# Nanobody mutations at the surface of an archaeal McjB-like protein

The binder, a nanobody, covered a helix and neighbouring strands and loops of its target, an archaeal microcin J25-processing protein McjB C-terminal domain-containing protein. All structures and binding effects came from computation rather than experiment.

Target sequence: MPKGDCYKANGRIVMKKMSASDAKNWILCHGVGILQTDGKPFGHAWVENGSRCIDKSNDQDINLPKKLYYQLGNFPVKGYKIYKYTPEQTGLAMVRNKHWGPWDLKPPR

Starting binder: QVQLVETGGGLVQPGGSLRLSCTASGFGIFGINTTWYRQAPGKQRELVAVIRRDSPEFNYTDSVRGRFTISRDNTKNMVYLQMNSLKPEDTAVYYCNVGFTGSWGQGTQVTVSS

In silico complex, binder last:
């Protein structure tokens, strides 16, 4: 199992952008991918900024072109939506739910 | 247990060559994407090269294009990074990864110094 910090680690990135002039260009994503090692679906969170994906979960420091990031995680998976949140929407979700996620995503088992 | 182990690093003079190896255990590397990253002191990990699961497609970051070659040997369950024409700015710990498994290996140190 991946350590369960992806929602917090990546949610924090987006929250730090709340007061940035380009805040609306920083998007928190929740979605489902397929693990390459065993073929099983997994819920995950990451950040998009323009054409790049940023992911600081599990002590990673990833900044990749979106196409490559999606290929590595097999995003998207048919039948699962990628939920996207601006920094403002992330903040509202935190107040409403009192945890870092997932909020709308129903991750697999 | 899924594990990746990086080997083959060392000290080399500018212009030299090294071949790094990434050995996978607990899963097969055939048919999956494998990526090499590197991390220099005080810097974030950066993409170096990727070998794609379904294609001979290779992508390289611009700073290594033409000098580094990624390849795989499915019979040994290994991925390689051949590094030629090495420069001091290539000095870093090098890591291989298959994404989303939740951990990094120990990495292998490459030092390019005269």
């Amino acid at each position: 199992m991946p350590k369960g910090d992806c929602y917090k680690a990546n949610g924090r990135i987006v929250m730090k952008k709340m007061s940035a002039s380009d805040a609306k260009n920083w998007i928190l994503c929740h979605g489902v991918g397929i693990l390459q090692t065993d073929g099983k679906p997994f819920g995950h969170a990451w950040v998009e900024n323009g054409s790049r994906c940023i992911d600081k979960s599990n002590d990673q420091d990833i900044n990749l072109p979106k196409k490559l990031y999606y290929q590595l995680g097999n995003f998207p998976v048919k039948g699962y939506k990628i939920y996207k949140y601006t920094p403002e929407q992330t903040g509202l979700a935190m107040v409403r739910n009192k945890h870092w996620g997932p909020w709308d995503l129903k991750p697999p088992r | 247990q899924v594990q990746l182990v990086e080997t083959g690093g060392g000290l080399v003079q500018p212009g030299g060559s090294l071949r790094l190896s990434c050995t996978a255990s607990g899963f097969g590397i055939f048919g999956i994407n494998t990526t090499w990253y590197r991390q220099a002191p005080g810097k974030q990990r950066e993409l170096v090269a990727v070998i794609r699961r379904d294609s001979p497609e290779f992508n390289y970051t611009d700073s290594v294009r033409g000098r580094f070659t990624i390849s795989r040997d499915n019979t040994k369950n290994m991925v390689y990074l051949q590094m030629n024409s090495l420069k001091p700015e290539d000095t870093a710990v090098y890591y291989c990864n298959v994404g989303f498994t939740g951990s990094w290996g120990q990495g292998t140190q490459v030092t390019v110094s005269s």

Numbering is sequential along each chain, not by an antibody scheme, and residues are the binder's unless assigned to the target. Each variant was built from and compared with the template, the best design so far.

## Phe27Ile + Gly102Tyr

Phe27 in CDR1 rested against target Thr37, while Gly102 in CDR3 grazed target Pro2 and Asn58. Binding was expected to decrease with these mutations. No reliable pose emerged, leaving the cause open.

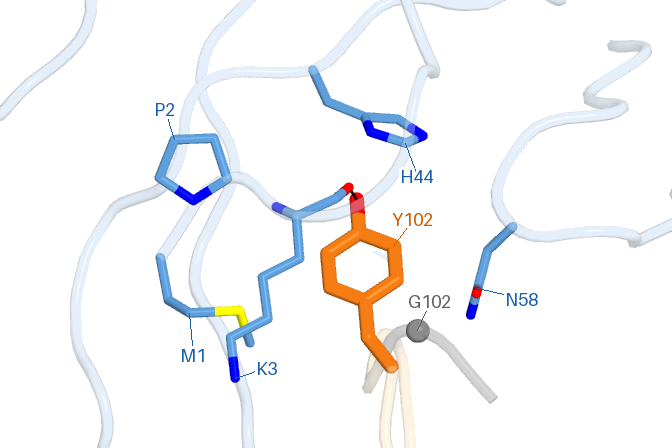
Gly102Tyr near target Pro2, His44 and Asn58, with the old residue gray, the new orange and the target's blue. Here and below, any dashes link polar atoms that lie close in one sampled model; only those that persist from model to model count as bonds in the text.

## Thr101Ser + Gly102Ser

In CDR3, Thr101 brushed target Thr37, and Gly102 target Pro2 and Asn58. The prediction was a large setback. The binder could not be placed with confidence, perhaps because the loop's preferred shape had changed.

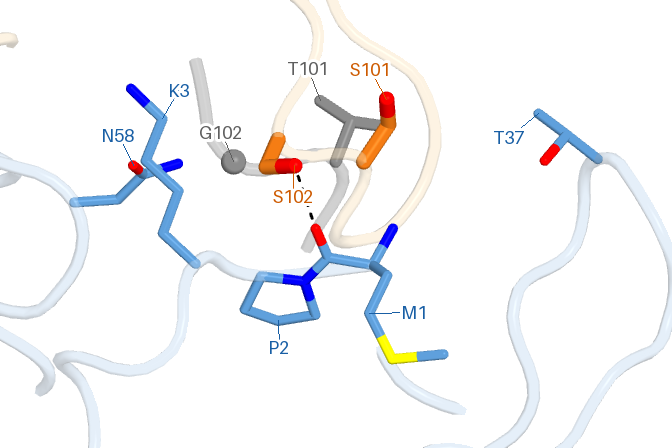
Thr101Ser + Gly102Ser near target Pro2, Thr37 and Asn58.

## Gly99Ala + Thr101Glu

Gly99 in CDR3 had no steady contact, and Thr101 scarcely reached target Thr37. Predicted binding improved, and the variant became the template. Ala99 met target Leu72, while Glu101 lay against target Leu35 and Thr37 and hydrogen-bonded to the latter. The added methyl group and the longer polar side chain plausibly filled unused space, although their contributions were not separated.

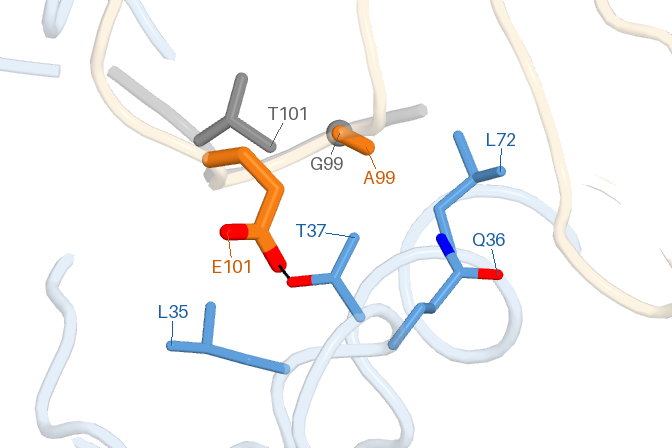
Gly99Ala + Thr101Glu with target Leu35, Thr37 and Leu72.

## Ile32Asn + Glu101Leu

Ile32 in CDR1 touched target Gln36 and Thr37, and Glu101 engaged target Leu35 and Thr37. By the model's reckoning, the variant was a much weaker binder. It had no dependable pose. Leucine cannot make glutamate's side-chain hydrogen bond, and asparagine offers less nonpolar surface than isoleucine, so either could have been responsible.

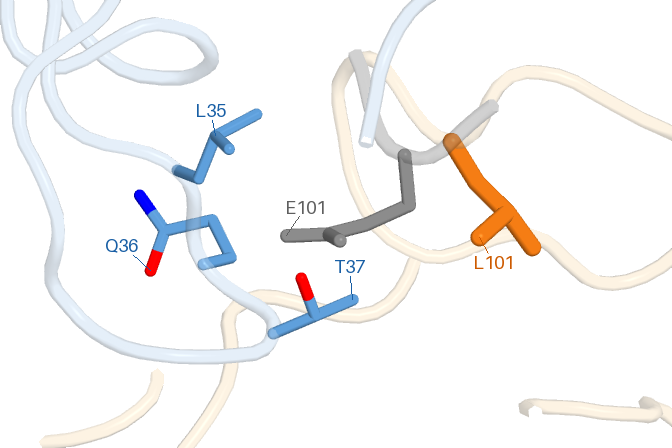
Glu101Leu beside target Leu35, Gln36 and Thr37.

## Ile32Val + Asn33Asp

Ile32 lay against target Gln36 and Thr37, while Asn33 touched target Leu72 and hydrogen-bonded to target Gln36 through backbone and side chain. The mutations rendered the binder more potent in the prediction and were carried forward. Both residues kept these contacts, and new hydrogen bonds joined framework Gln44 to target Lys56 and the Glu101 backbone to target Asn58. The gain may have come from a subtle reseating of the binder.

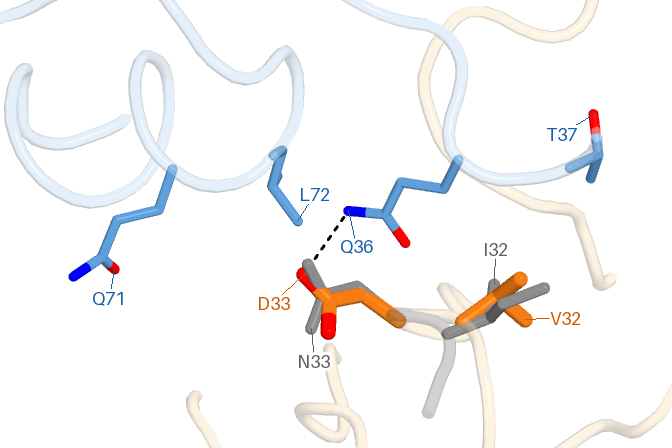
Ile32Val + Asn33Asp with target Gln36, Thr37 and Leu72.

## Arg53Trp + Phe100Val

Arg53 in CDR2 hydrogen-bonded to target Gln36, and Phe100 in CDR3 occupied a pocket of target Phe42, His44, Tyr69, Leu72, Gly73 and Phe75. Binding was expected to fall sharply. No reliable pose was found. Valine may have been too short for the pocket, and tryptophan a poor substitute for a flexible hydrogen-bond donor.

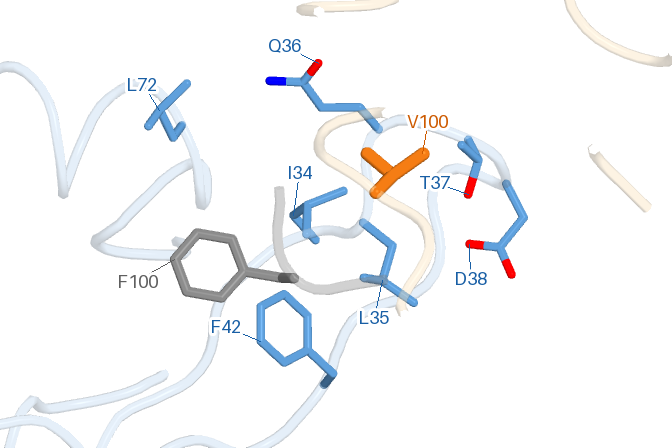
Phe100Val, overlaid on the template's pose, near target Gln36, Phe42 and Leu72.

## Asp33Ala + Arg53Leu

Both original side chains hydrogen-bonded to target Gln36, and Asp33 also touched target Leu72. The computed result was a setback. Ala33 kept only the backbone bond and Leu53 made no steady contact, suggesting that the amide of target Gln36 was better served by polar partners.

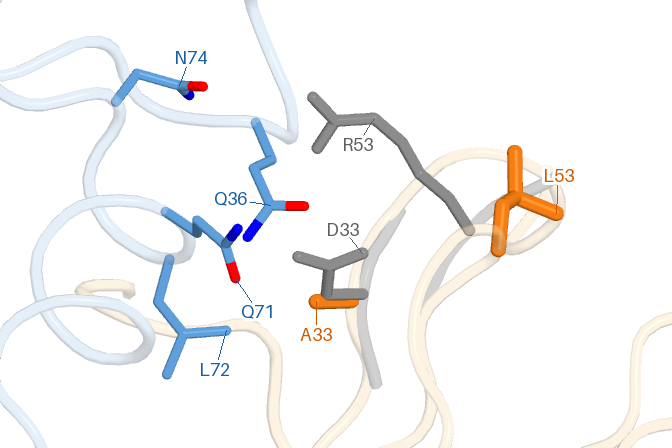
Asp33Ala + Arg53Leu near target Gln36, Leu72 and Asn74.

## Asp33Trp + Phe100Leu

Asp33 bonded to target Gln36, and Phe100 filled the aromatic-lined pocket. Modelled binding deteriorated greatly. Trp33 spread onto target Leu68 and Gln71 but lacked the side-chain bond, Arg52 lost hold of target Gln71, and Leu100 touched only target Leu72. The bulky indole may have disturbed seating against the helix.

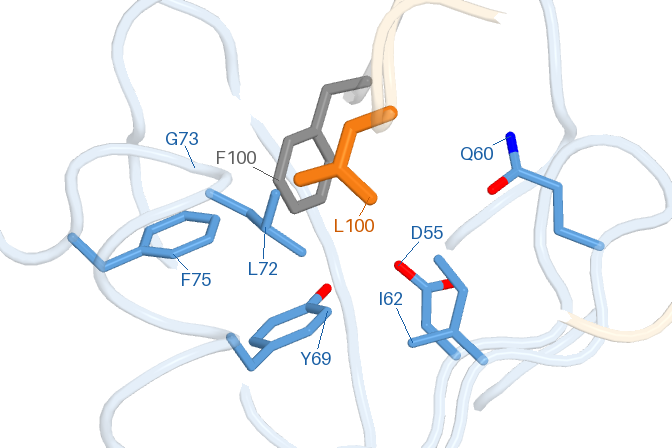
Phe100Leu with target Tyr69, Leu72 and Phe75.

## Phe100Leu + Gly102Arg

Phe100 sat in the pocket, and the Gly102 backbone bonded to target Asn58. The model rated this variant a stronger binder, and it became the template. Leu100 gave up target Phe42 and His44 but retained target Tyr69, Leu72, Gly73 and Phe75. Arg102 kept the backbone bond and reached the backbone of target Gly43, a natural partner for a long hydrogen-bond donor. Leucine was thus acceptable in this setting, which cast suspicion on Trp33 in the preceding variant.

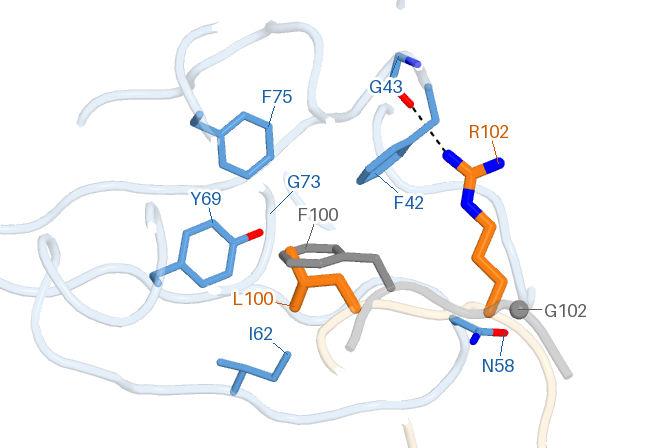
Phe100Leu + Gly102Arg with target Gly43, Asn58, Tyr69 and Phe75.

## Gly28Ser + Gly31Thr

Neither CDR1 glycine had a steady target contact. The mutations left predicted potency about the same, and the template was kept. The new side chains also stayed clear of the target, which probably explained the tolerance, although framework Arg45 lost its salt bridge with target Asp59.

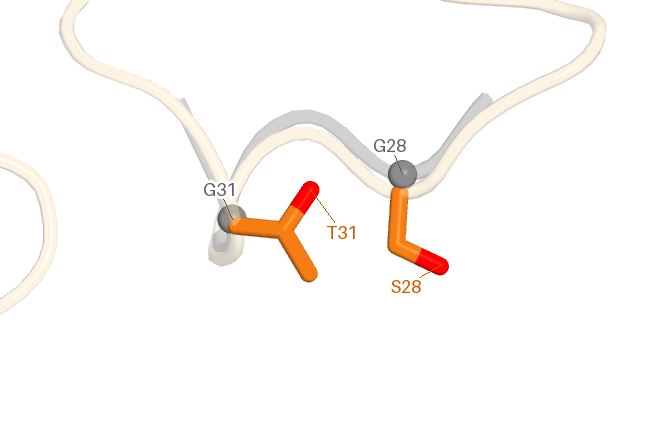
Gly28Ser + Gly31Thr, with no target residue close enough to draw.

## Gly28Ser + Arg52Ile

Gly28 lay off the interface, while Arg52 in CDR2 rested on target Leu68 and Gln71 and hydrogen-bonded to the latter. Binding was expected to stay roughly level, so the template stood. Ile52 preserved the packing without the bond, suggesting that the bond was dispensable. Arg53 switched from target Gln36 to target Asn74.

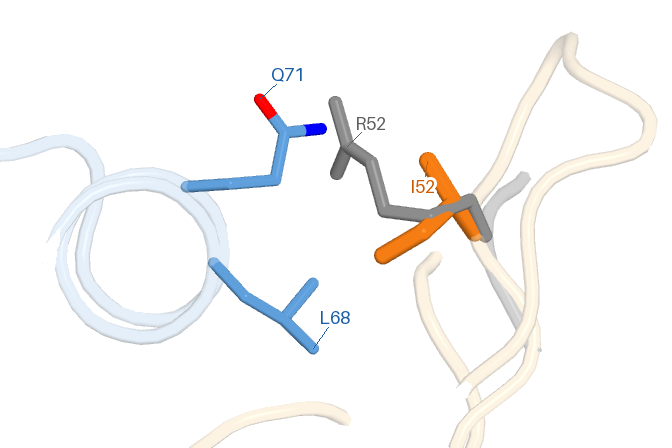
Arg52Ile beside target Leu68 and Gln71.

## Arg53Tyr + Arg102Ile

Arg53 bonded to target Gln36, and Arg102 to target Gly43 and Asn58. The pair amounted to a large predicted setback. No trustworthy pose remained, possibly because both long hydrogen-bond donors had been replaced at once.

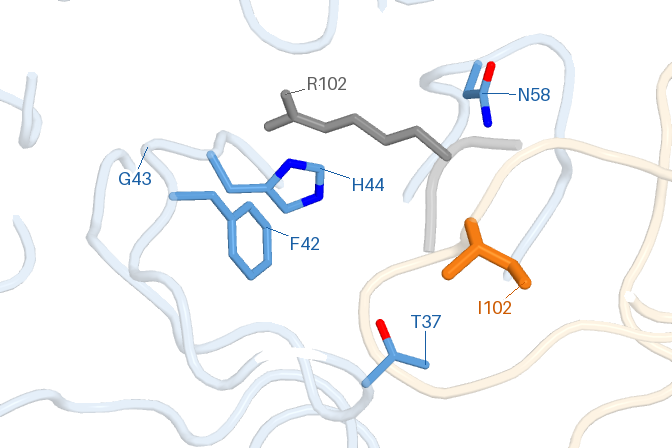
Arg102Ile, overlaid on the template's pose, near target Gly43, His44 and Asn58.

## Arg52Met + Arg102Asn

Arg52 contacted target Leu68 and Gln71, and Arg102 bridged target Gly43 and Asn58. Computed binding deteriorated severely. The pose was uncertain. Since position 52 had tolerated isoleucine, the shorter Asn102 was the likelier cause, though it was not tested alone.

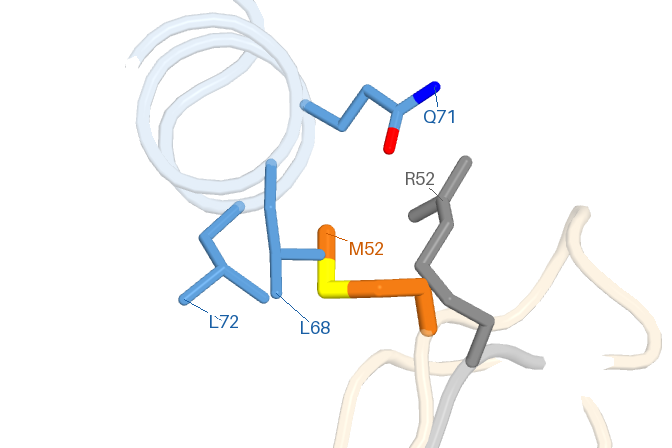
Arg52Met, overlaid on the template's pose, near target Leu68, Gln71 and Leu72.

## Arg52Ile + Arg53Ala

These arginines hydrogen-bonded to target Gln71 and Gln36, respectively. The model judged the variant a far weaker binder. It adopted a different pose, with Ile52 against target Arg12, Met15 and Lys16. Because Arg52Ile had been tolerated with Arg53 present, losing Arg53, or both arginines together, probably unseated CDR2.

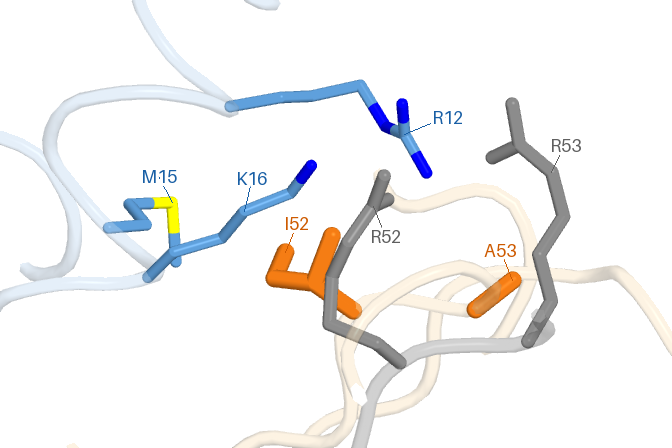
Arg52Ile + Arg53Ala, with the template superposed, near target Arg12, Met15 and Lys16.

## Asp33Asn + Asn59Ala

Asp33 engaged target Gln36 and Leu72, and Asn59 in CDR2 leaned on target Leu68. The mutations made the binder much less potent in the model. Asn33 traded the side-chain bond with target Gln36 for one to the backbone of target Gln71, and Ala59 hardly reached target Leu68. Packing against target Gln60, Ile62 and Leu64 also thinned, suggesting a wider loosening.

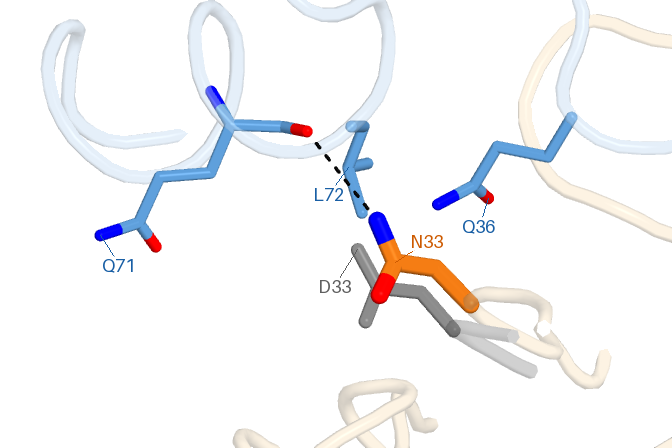
Asp33Asn with target Gln36, Gln71 and Leu72.

## Asn59Leu + Leu100Asp

Asn59 touched target Leu68, and Leu100 nestled among target Tyr69, Leu72, Gly73 and Phe75. Binding was expected to drop steeply. No reliable pose was obtained. The cost of burying a carboxylate in a nonpolar pocket offered the simplest explanation, though Leu59 may have contributed.

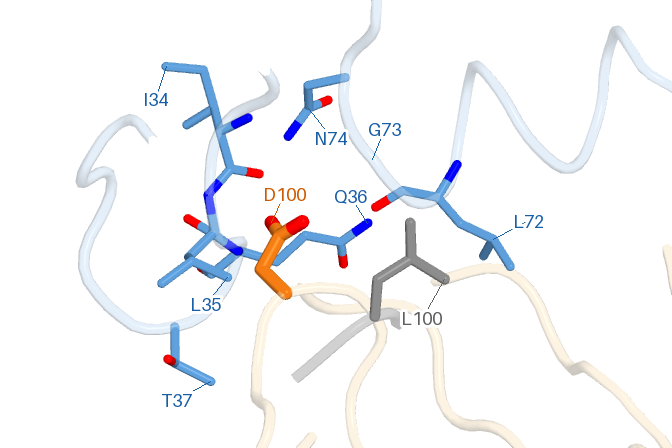
Leu100Asp, overlaid on the template's pose, near target Gln36, Leu72 and Gly73.

## Arg53Leu + Ser103Arg

Arg53 bonded to target Gln36, while Ser103 in CDR3 skimmed target Asn58. Predicted binding deteriorated. Leu53 only grazed target Gln36 and Arg103 found no steady partner, so the lost hydrogen bond apparently went uncompensated.

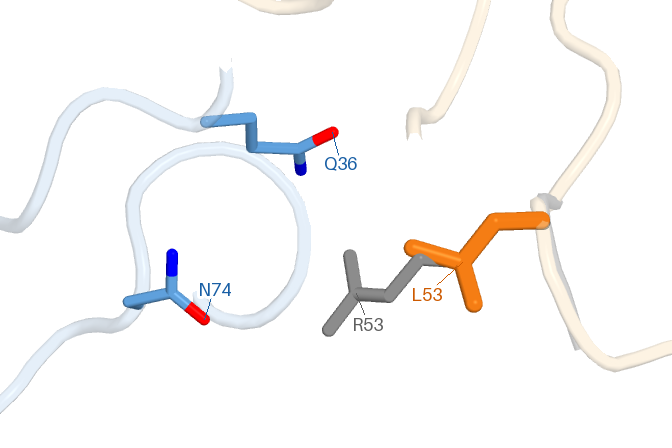
Arg53Leu near target Gln36 and Asn74.

## Asp33Gln + Ser103Thr

Asp33 both bonded to and lay against target Gln36, and Ser103 lightly touched target Asn58. The calculation indicated a large setback. Gln33 kept the hydrogen bonds but shifted its packing toward target Gln71, and Thr103 had no steady contact. Packing on target Lys56, Gln60 and Leu64 diminished, perhaps because the longer glutamine displaced the binder, but the contacts did not fully explain so large a loss.

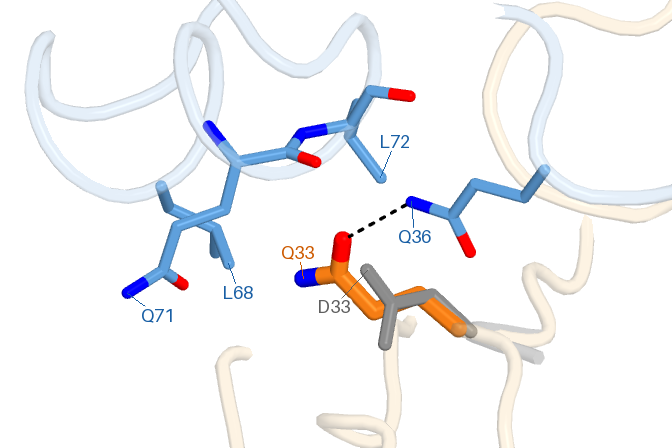
Asp33Gln with target Gln36, Gln71 and Leu72.

## Gly99Ala + Thr101Glu + Ile32Val + Asn33Asp + Phe100Leu + Gly102Arg

The best design carried these mutations and was predicted to bind far better than the starting nanobody, with a confidently modelled interface.

Final binder: QVQLVETGGGLVQPGGSLRLSCTASGFGIFGVDTTWYRQAPGKQRELVAVIRRDSPEFNYTDSVRGRFTISRDNTKNMVYLQMNSLKPEDTAVYYCNVALERSWGQGTQVTVSS

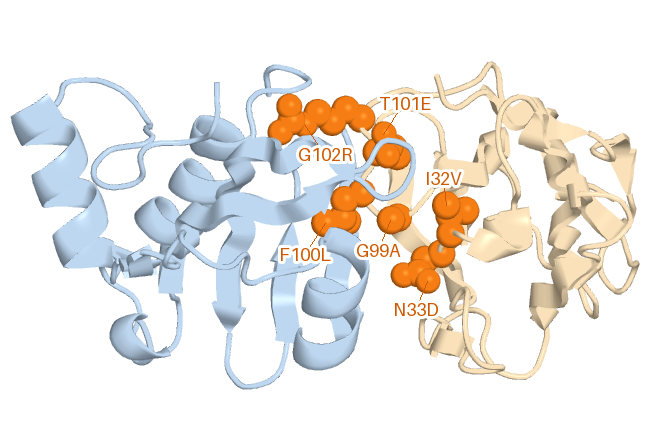
The final complex, with the target pale blue, the binder pale orange and the mutated side chains as orange spheres.

The predictions favored a CDR3 with Ala99 against target Leu72 and a sizeable hydrophobic residue, leucine or phenylalanine, at position 100 in the adjoining pocket. Long polar side chains followed, Glu101 bonding to target Thr37 and Arg102 to target Gly43. Around target Gln36, the preferred set was Val32, Asp33 and Arg53. Val50, Arg52 and Asn59 covered the target helix, while framework Tyr37, Gln39, Gln44, Arg45, Leu47 and Trp104 held the target stretch from Lys56 to Leu64. Positions 28, 31 and 52 allowed some latitude.

Mutations came in pairs, so individual preferences remained inferences. With that caveat, the predictions favored keeping Arg53 and Arg102 and avoiding valine or aspartate at position 100, leucine at 101, and side chains longer or shorter than aspartate at 33.